Side-chain substitutions in a nanobody against a YdhG-like protein

The target was a bacterial YdhG-like domain-containing protein, with this sequence: MNNKTGIQPIDEYIAAFPEEVQEKLISIYRLIAGDVPEATVKISYGMPTFVLNGNLVHFAAFKNHIGFYPAPSGIQAFQEELAGYKTSKGAIQFPLDKPVPYELISKITAFRVAENVKNN

The starting nanobody had this sequence: QWQLVESGGGLVQAGGSLRLSCTASGFTGSIFRIGWYRQTAGNEREWVAFIYSDGFTFYADSVKGRFTISRDNAKNTVYLQMNSLKPEDTAVYYCAARLSSRREDRHWGQGTPVTVSS

Structure prediction before any mutation:
């Protein structure tokens, strides 16, 4: 019960991974859902996706990392704090062999919420 | 057991100021983030302002430039300085915290009412 979101497509996505990875995915989901209760969640581009006045953030597991997708603006705004991570135009890689940076995820998500609400 | 205790609410005329306080009484751990929500009757609680453990802050667009959140770590207290208050700022203001050890759980205070008269 507490190890599932209660949202069938999200739980099906998470169930495909090893148990340790599932725990990280569930923790990321709960963090964002709790921070942004007004957001809805779905699978988009094959990834769990939070939506608030448009796509907010995506996250996914890969073989060796969690991918976090806060749009290019979210990456641009946090360049200094992201210096130790692999990034691309719209994606950040969090290595699975290191702790998930939950505080950083929360801050970037809050930035994206402010953008989406402002831009309507 | 520990608790969040809000204070500083009250009645104020439009254009005035109030300073809300929130003290984490009895807490000895570390705080992931702490901040303020507000609620009007019949509505969900909405974000107002947050401060993170490293001092990073966010504000709702409706309060940006008028409200300032700050911390006094020695007193384990967070402040919300509310300037240029408007009648639409009338609400019950709640302090809320997420702890580093249980970051998924949000802990609430009892709330402090703020009324802004025209």
């Amino acid at each position: 019960m507490n190890n599932k979101t209660g949202i069938q497509p999200i739980d099906e996505y998470i169930a495909a991974f090893p148990e340790e990875v599932q725990e990280k995915l569930i923790s990321i989901y709960r963090l964002i859902a709790g921070d942004v209760p007004e957001a809805t969640v779905k699978i988009s581009y094959g990834m769990p996706t939070f939506v608030l006045n448009g796509n907010l953030v995506h996250f996914a597991a890969f073989k060796n990392h969690i991918g976090f997708y806060p749009a290019p603006s979210g990456i641009q705004a946090f360049q200094e704090e992201l210096a130790g991570y692999k990034t691309s135009k719209g994606a950040i890689q969090f290595p699975l062999d290191k702790p998930v940076p939950y505080e950083l995820i929360s801050k970037i998500t809050a930035f994206r919420v402010a953008e989406n609400v402002k831009n309507n | 057991q520990w608790q969040l205790v809000e204070s500083g609410g009250g009645l104020v005329q439009a254009g005035g100021s109030l300073r809300l306080s929130c003290t984490a009484s009895g807490f000895t751990g570390s705080i992931f983030r702490i901040g303020w929500y507000r609620q009007t009757a019949g509505n969900e609680r909405e974000w107002v302002a947050f401060i993170y453990s490293d001092g990073f802050t966010f504000y709702a667009d409706s309060v940006k430039g008028r409200f300032t959140i700050s911390r006094d770590n020695a007193k384990n207290t967070v402040y919300l300085q509310m300037n240029s208050l408007k009648p639409e700022d009338t609400a019950v203001y709640y302090c809320a915290a997420r702890l580093s050890s249980r970051r998924e759980d949000r802990h609430w205070g009892q709330g402090t009412p703020v009324t802004v008269s025209s």

The site was mostly helical, comprising target residues from S27 to D35, the adjoining loop through E38, F78, and residues from Y102 to K118. Numbering is sequential along each chain and follows no antibody scheme. All structures and changes in binding came from computation, and none from measurement. Each variant was made from the running best, initially the starting nanobody, and compared with it.

Y52->D, in CDR2, was predicted to weaken binding. The tyrosine had rested against target E103, S106 and K107, hydrogen-bonding to both the side chain and the backbone of S106. The variant could not be placed reliably, but a short acid would probably lose that fit and bring negative charge near target E103.

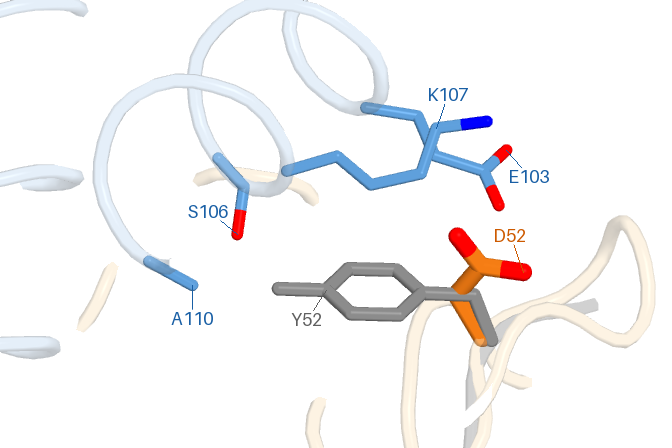
Y52->D is laid onto the earlier pose, with the old side chain gray, the new one orange, and target E103, S106, K107 and A110 blue. In every panel, a dashed line is a polar contact in that particular model; a bond that most other predictions lack is treated as absent in the text.

With R33->W, in CDR1, predicted affinity was lower. The arginine had formed a salt bridge with target D35, which neutral tryptophan cannot do. Loss of that pairing was a plausible cause, although no dependable model of the new complex emerged.

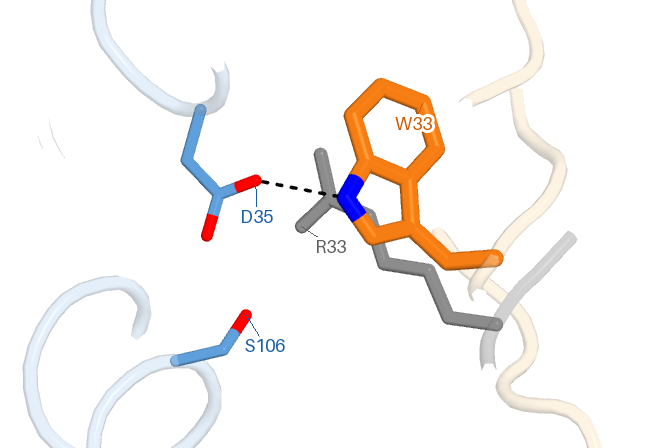
R33->W is shown with target D35 and S106.

F58->V, in CDR2, was predicted to strengthen binding and became the running best. Phenylalanine had touched target A110 and F111, whereas valine reached only A110. Meanwhile the nanobody's framework gained contacts, Y37 with target P37 and W47 with target A114. A less bulky hydrophobic side chain may have let the framework settle closer.

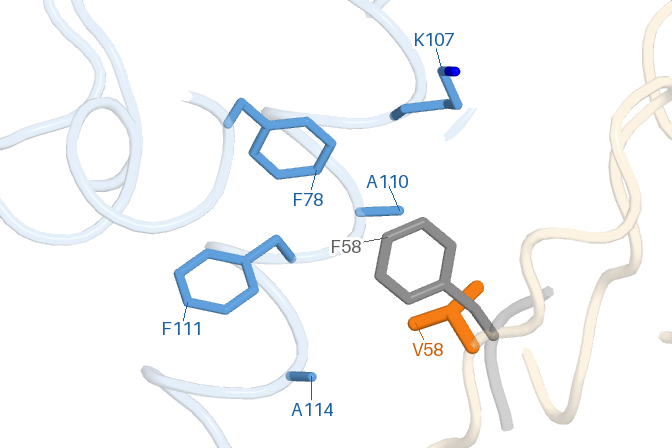
F58->V is shown with target F78, K107, A110, F111 and A114.

E104->L, in CDR3, left computed binding about the same and was not kept. Glutamate had lain against target R30, and leucine met both R30 and A33. The nanobody shifted, gaining contacts such as that of its R98 with target G34 and losing others, including that of its F32 with target Y102. These changes may have offset one another, and a negative charge seemed dispensable here.

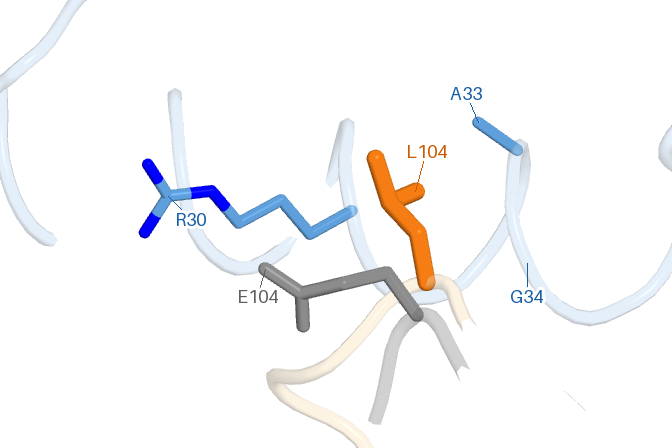
E104->L is shown with target R30, A33 and G34, with the old binder laid onto the new pose.

Y52->H, in CDR2, was expected to reduce affinity sharply. No trustworthy pose was found for this variant. Histidine is aromatic and can form hydrogen bonds, but its smaller ring probably could not both cover the target helix and reach S106 as the tyrosine had.

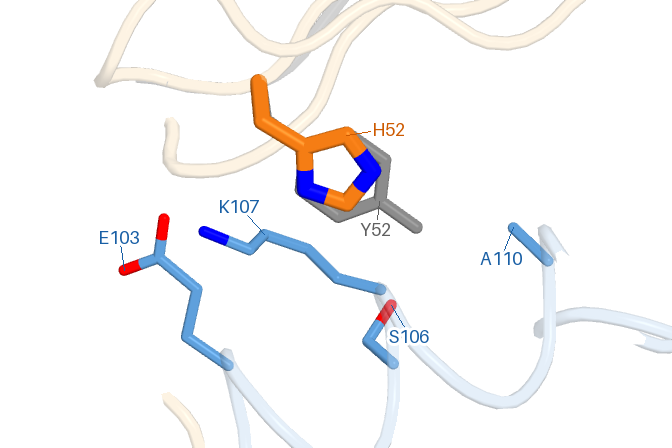
Y52->H is shown with target E103, S106, K107 and A110.

Computed binding went up with R103->S, in CDR3, and this substitution was carried forward alongside V58. The arginine had leaned on target Y102, while serine only grazed target R30. The nanobody's R102 now met target Y102, though its F32 no longer did. Its R33 gained a hydrogen bond to the backbone of target D35, and its D54 was no longer close to the like-charged target E81. The benefit was probably indirect, with a small residue giving its neighbours room to rearrange.

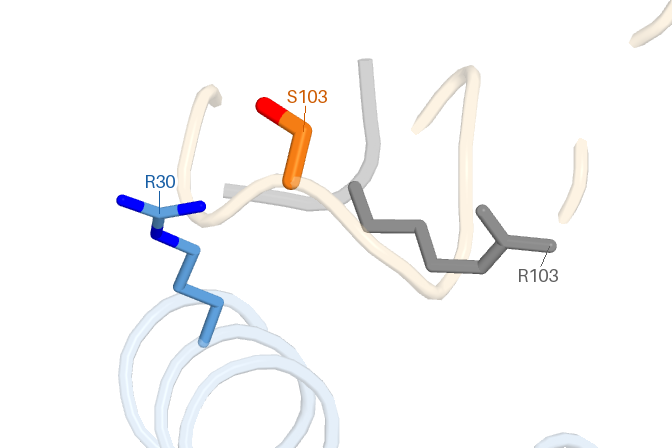
R103->S is shown with target R30, with the old binder laid onto the new pose.

Predicted affinity was far lower for Y52->V, in CDR2. In the running best, the tyrosine lay along target S106 and K107 and retained its hydrogen bonds to S106. The variant's placement was uncertain, but valine has neither the reach nor the hydroxyl, suggesting that hydrophobicity alone was insufficient.

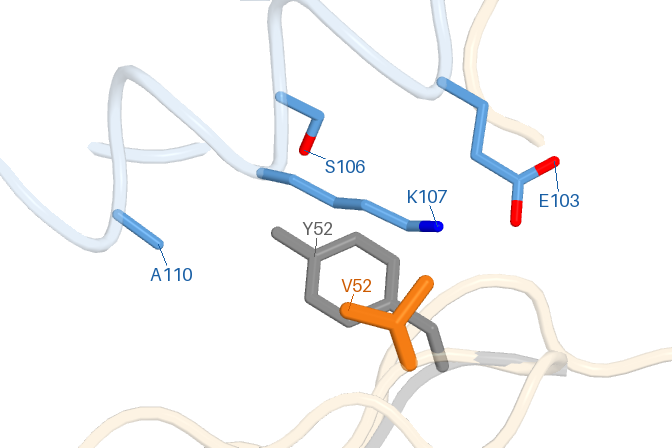
Y52->V is shown with target E103, S106, K107 and A110.

E104->D, in CDR3, was predicted to weaken binding greatly. Glutamate had by now been resting against target R30 and A33, whereas aspartate held no lasting contact. The nanobody's R98 also lost its contact with target G34, as did its R102 with target Y102. Since leucine had been tolerated earlier, this position seemed to need enough nonpolar surface to lie against the helix, which the shorter acid lacks.

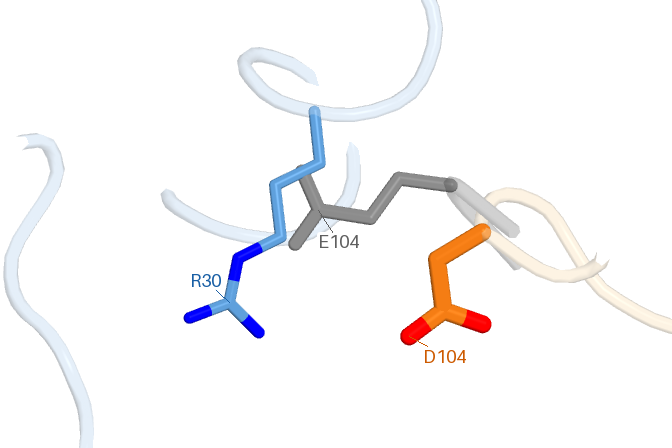
E104->D is shown with target R30, with the old binder laid onto the new pose.

With R98->Y, in CDR3, computed binding fell steeply. The arginine had made a salt bridge with target D35, donated a hydrogen bond to the backbone of target L31 and covered target G34. The variant gave no reliable pose. A rigid, neutral ring was presumably a poor replacement for a flexible cation that served all these partners.

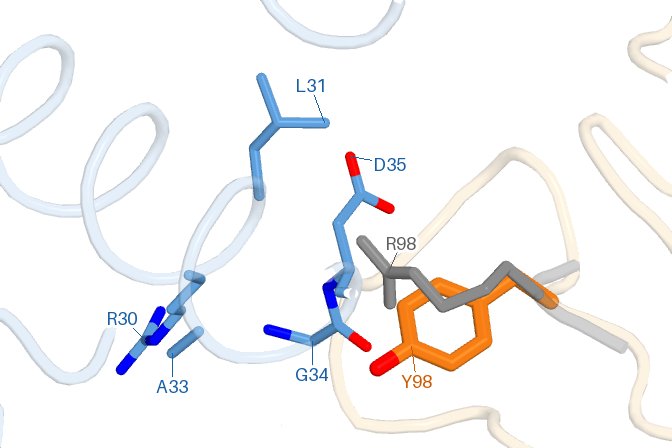
R98->Y is laid onto the earlier pose, beside target R30, L31, A33, G34 and D35.

R106->Q, in CDR3, made little difference to predicted affinity, and the running best stood. Arginine had hydrogen-bonded to the backbone of target G34 and D35 and lain against target P37, while glutamine merely brushed G34 and P37. The contacts did not explain why this loss cost so little.

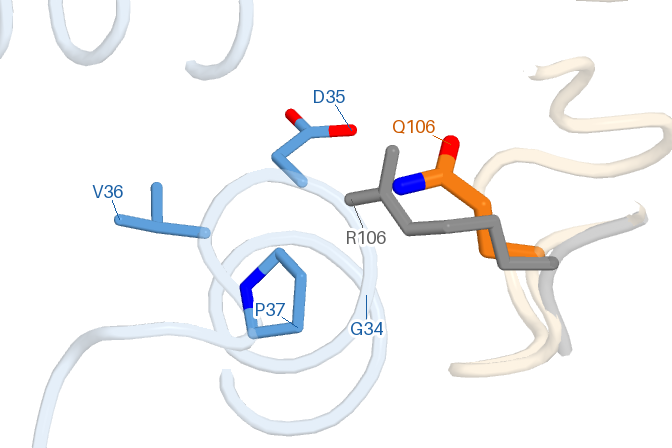
R106->Q is shown with target G34, D35, V36 and P37.

R33->S, in CDR1, was expected to hurt binding badly. The arginine had engaged target D35 through a salt bridge, a backbone hydrogen bond and close packing, and serine kept no steady hold on the target. The nanobody's Y52 also lost its bond to the backbone of target S106. New contacts from its R98 to target R30 and L31 apparently could not compensate.

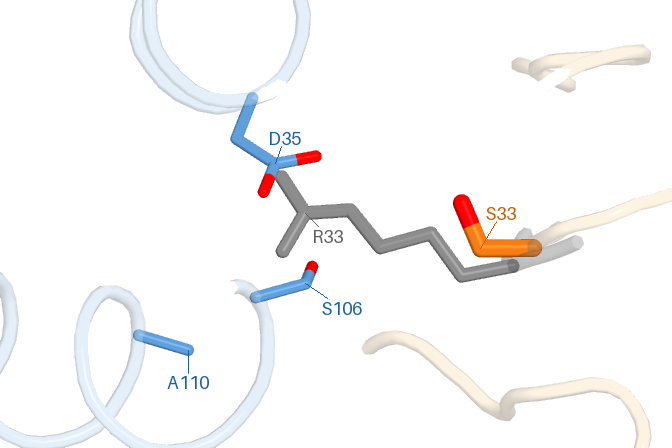
R33->S is shown with target D35, S106 and A110.

At the same position, R33->Y gave a much lower predicted affinity. Tyrosine still touched target D35 and hydrogen-bonded to it, but the salt bridge was gone, and nanobody Y52 again lost its bond to the backbone of target S106. Taken with the tryptophan and serine variants, this suggested that reaching D35 was not enough without a positive charge.

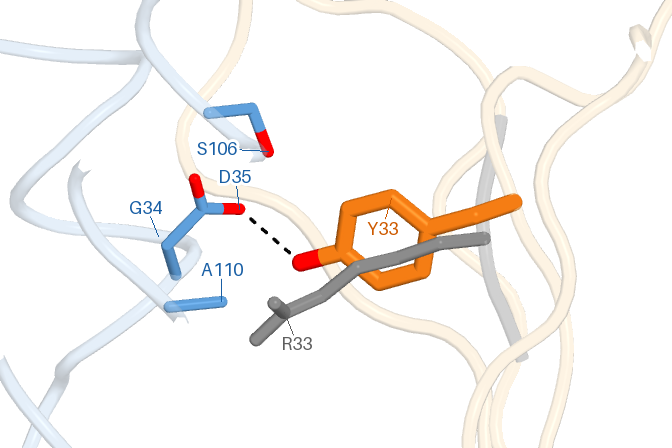
R33->Y is shown with target G34, D35, S106 and A110.

R102->M, in CDR3, was expected to reduce affinity. Arginine had lain against target Y102, whereas methionine found no stable partner. The pose shifted, and although some new contacts formed, nanobody F32 left target L31 and nanobody R33 lost part of its hold on target D35. Arginine's flat, charged end suits aromatic rings and may have helped to orient the binder.

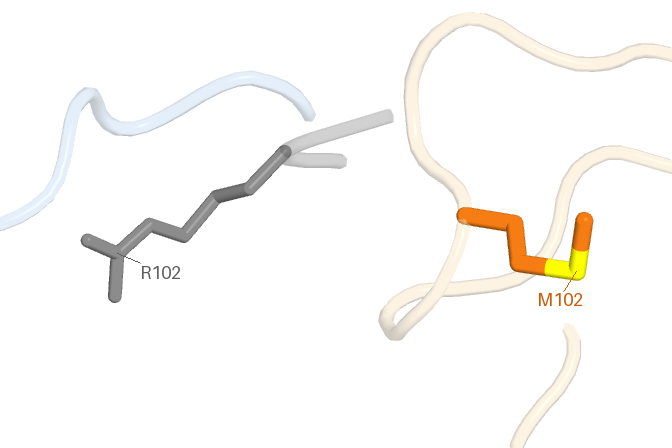
R102->M is shown with the old binder laid onto the new pose and no target residue near enough to draw.

Y52->T, in CDR2, drove computed binding far down and yielded no convincing pose. Threonine has a hydroxyl, but carries it close to the backbone. It probably could reproduce neither the tyrosine's hydrogen bonds to target S106 nor the ring's contact with target K107.

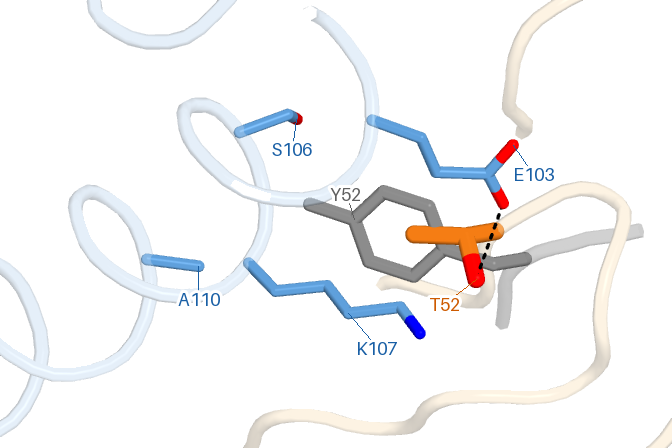
Y52->T is shown with target E103, S106, K107 and A110.

Predicted affinity was lower with R106->P, in CDR3. Proline touched target G34 but lacked arginine's hydrogen bonds and its contact with target P37. Nanobody Y37 gained contacts, while F32, R33 and R98 each lost some. Because glutamine had given up the same hydrogen bonds at little cost, proline's constrained backbone, disturbing nearby interactions, was the likelier cause.

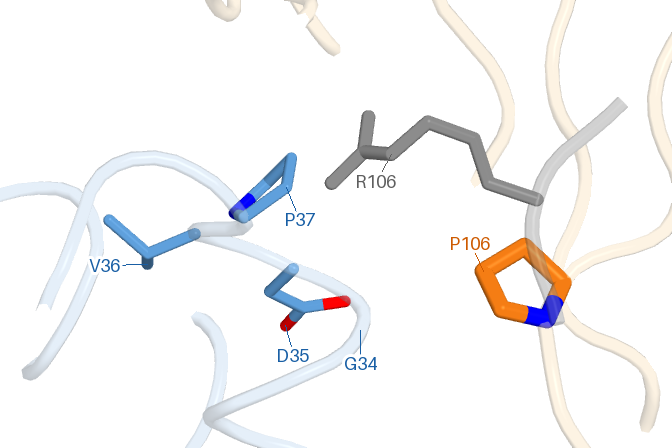
R106->P is shown with target G34, D35, V36 and P37.

V58->I, in CDR2, was expected to enhance affinity and became the running best. Isoleucine kept valine's contact with target A110 and also reached target F111. Its extra carbon appeared to fill this nonpolar patch more completely without the bulk of the original phenylalanine.

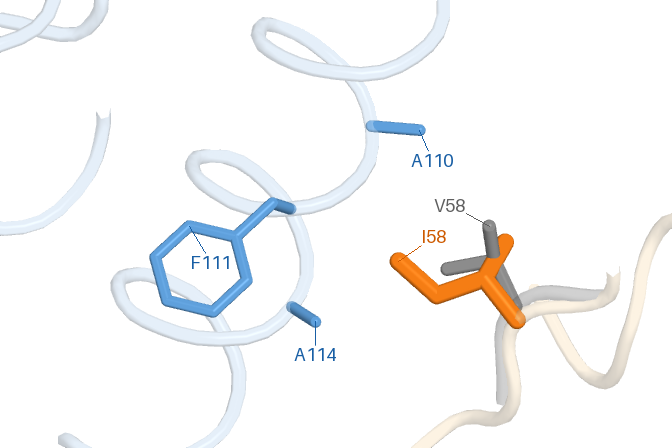
V58->I is shown with target A110, F111 and A114.

I58->T, at the same position, was predicted to weaken binding severely. Threonine lost the contact with target F111 and scarcely reached target A110. It resembles valine in size and branching, so its polar hydroxyl, facing a hydrophobic surface, may have added to the cost of shortening the side chain.

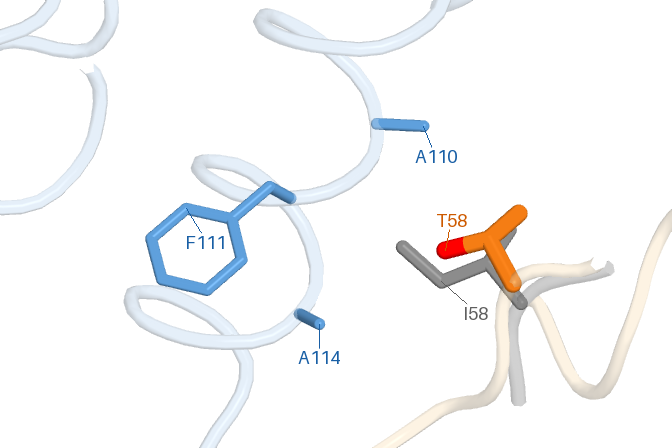
I58->T is shown with target A110, F111 and A114.

The best design overall differed from the start by F58->I and R103->S. Its predicted affinity was far higher, and its interface was modelled with confidence. Its sequence was: QWQLVESGGGLVQAGGSLRLSCTASGFTGSIFRIGWYRQTAGNEREWVAFIYSDGFTIYADSVKGRFTISRDNAKNTVYLQMNSLKPEDTAVYYCAARLSSRSEDRHWGQGTPVTVSS

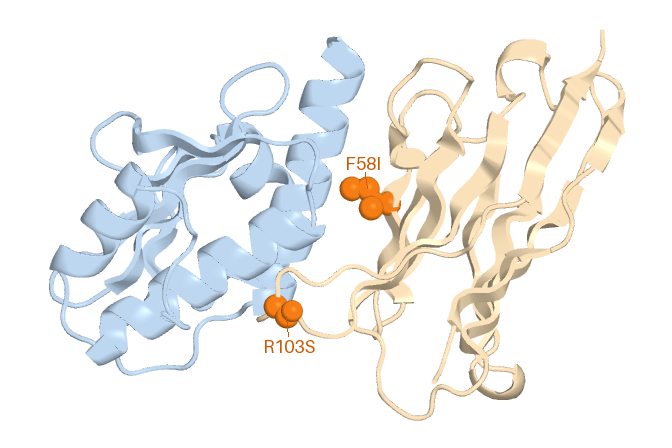
The final complex is shown with the target pale blue, the binder pale orange, and the side chains that differ from the start as orange spheres.

Against this target, the predictions favored arginines at nanobody positions 33 and 98, both paired with target D35, and tyrosine at 52, lying along target S106 and K107 and hydrogen-bonding to S106. They favored a medium-sized aliphatic residue at 58, with isoleucine the best of those tried, over target A110 and F111. In CDR3 they preferred arginine at 102 against target Y102, a small serine at 103, and a side chain at 104, glutamate or leucine, able to lie against target R30 and A33. Position 106 accepted glutamine as well as arginine. The predictions argued against neutral replacements at 33, 98 or 102, smaller residues at 52, a polar or bulky aromatic residue at 58, aspartate at 104 and proline at 106.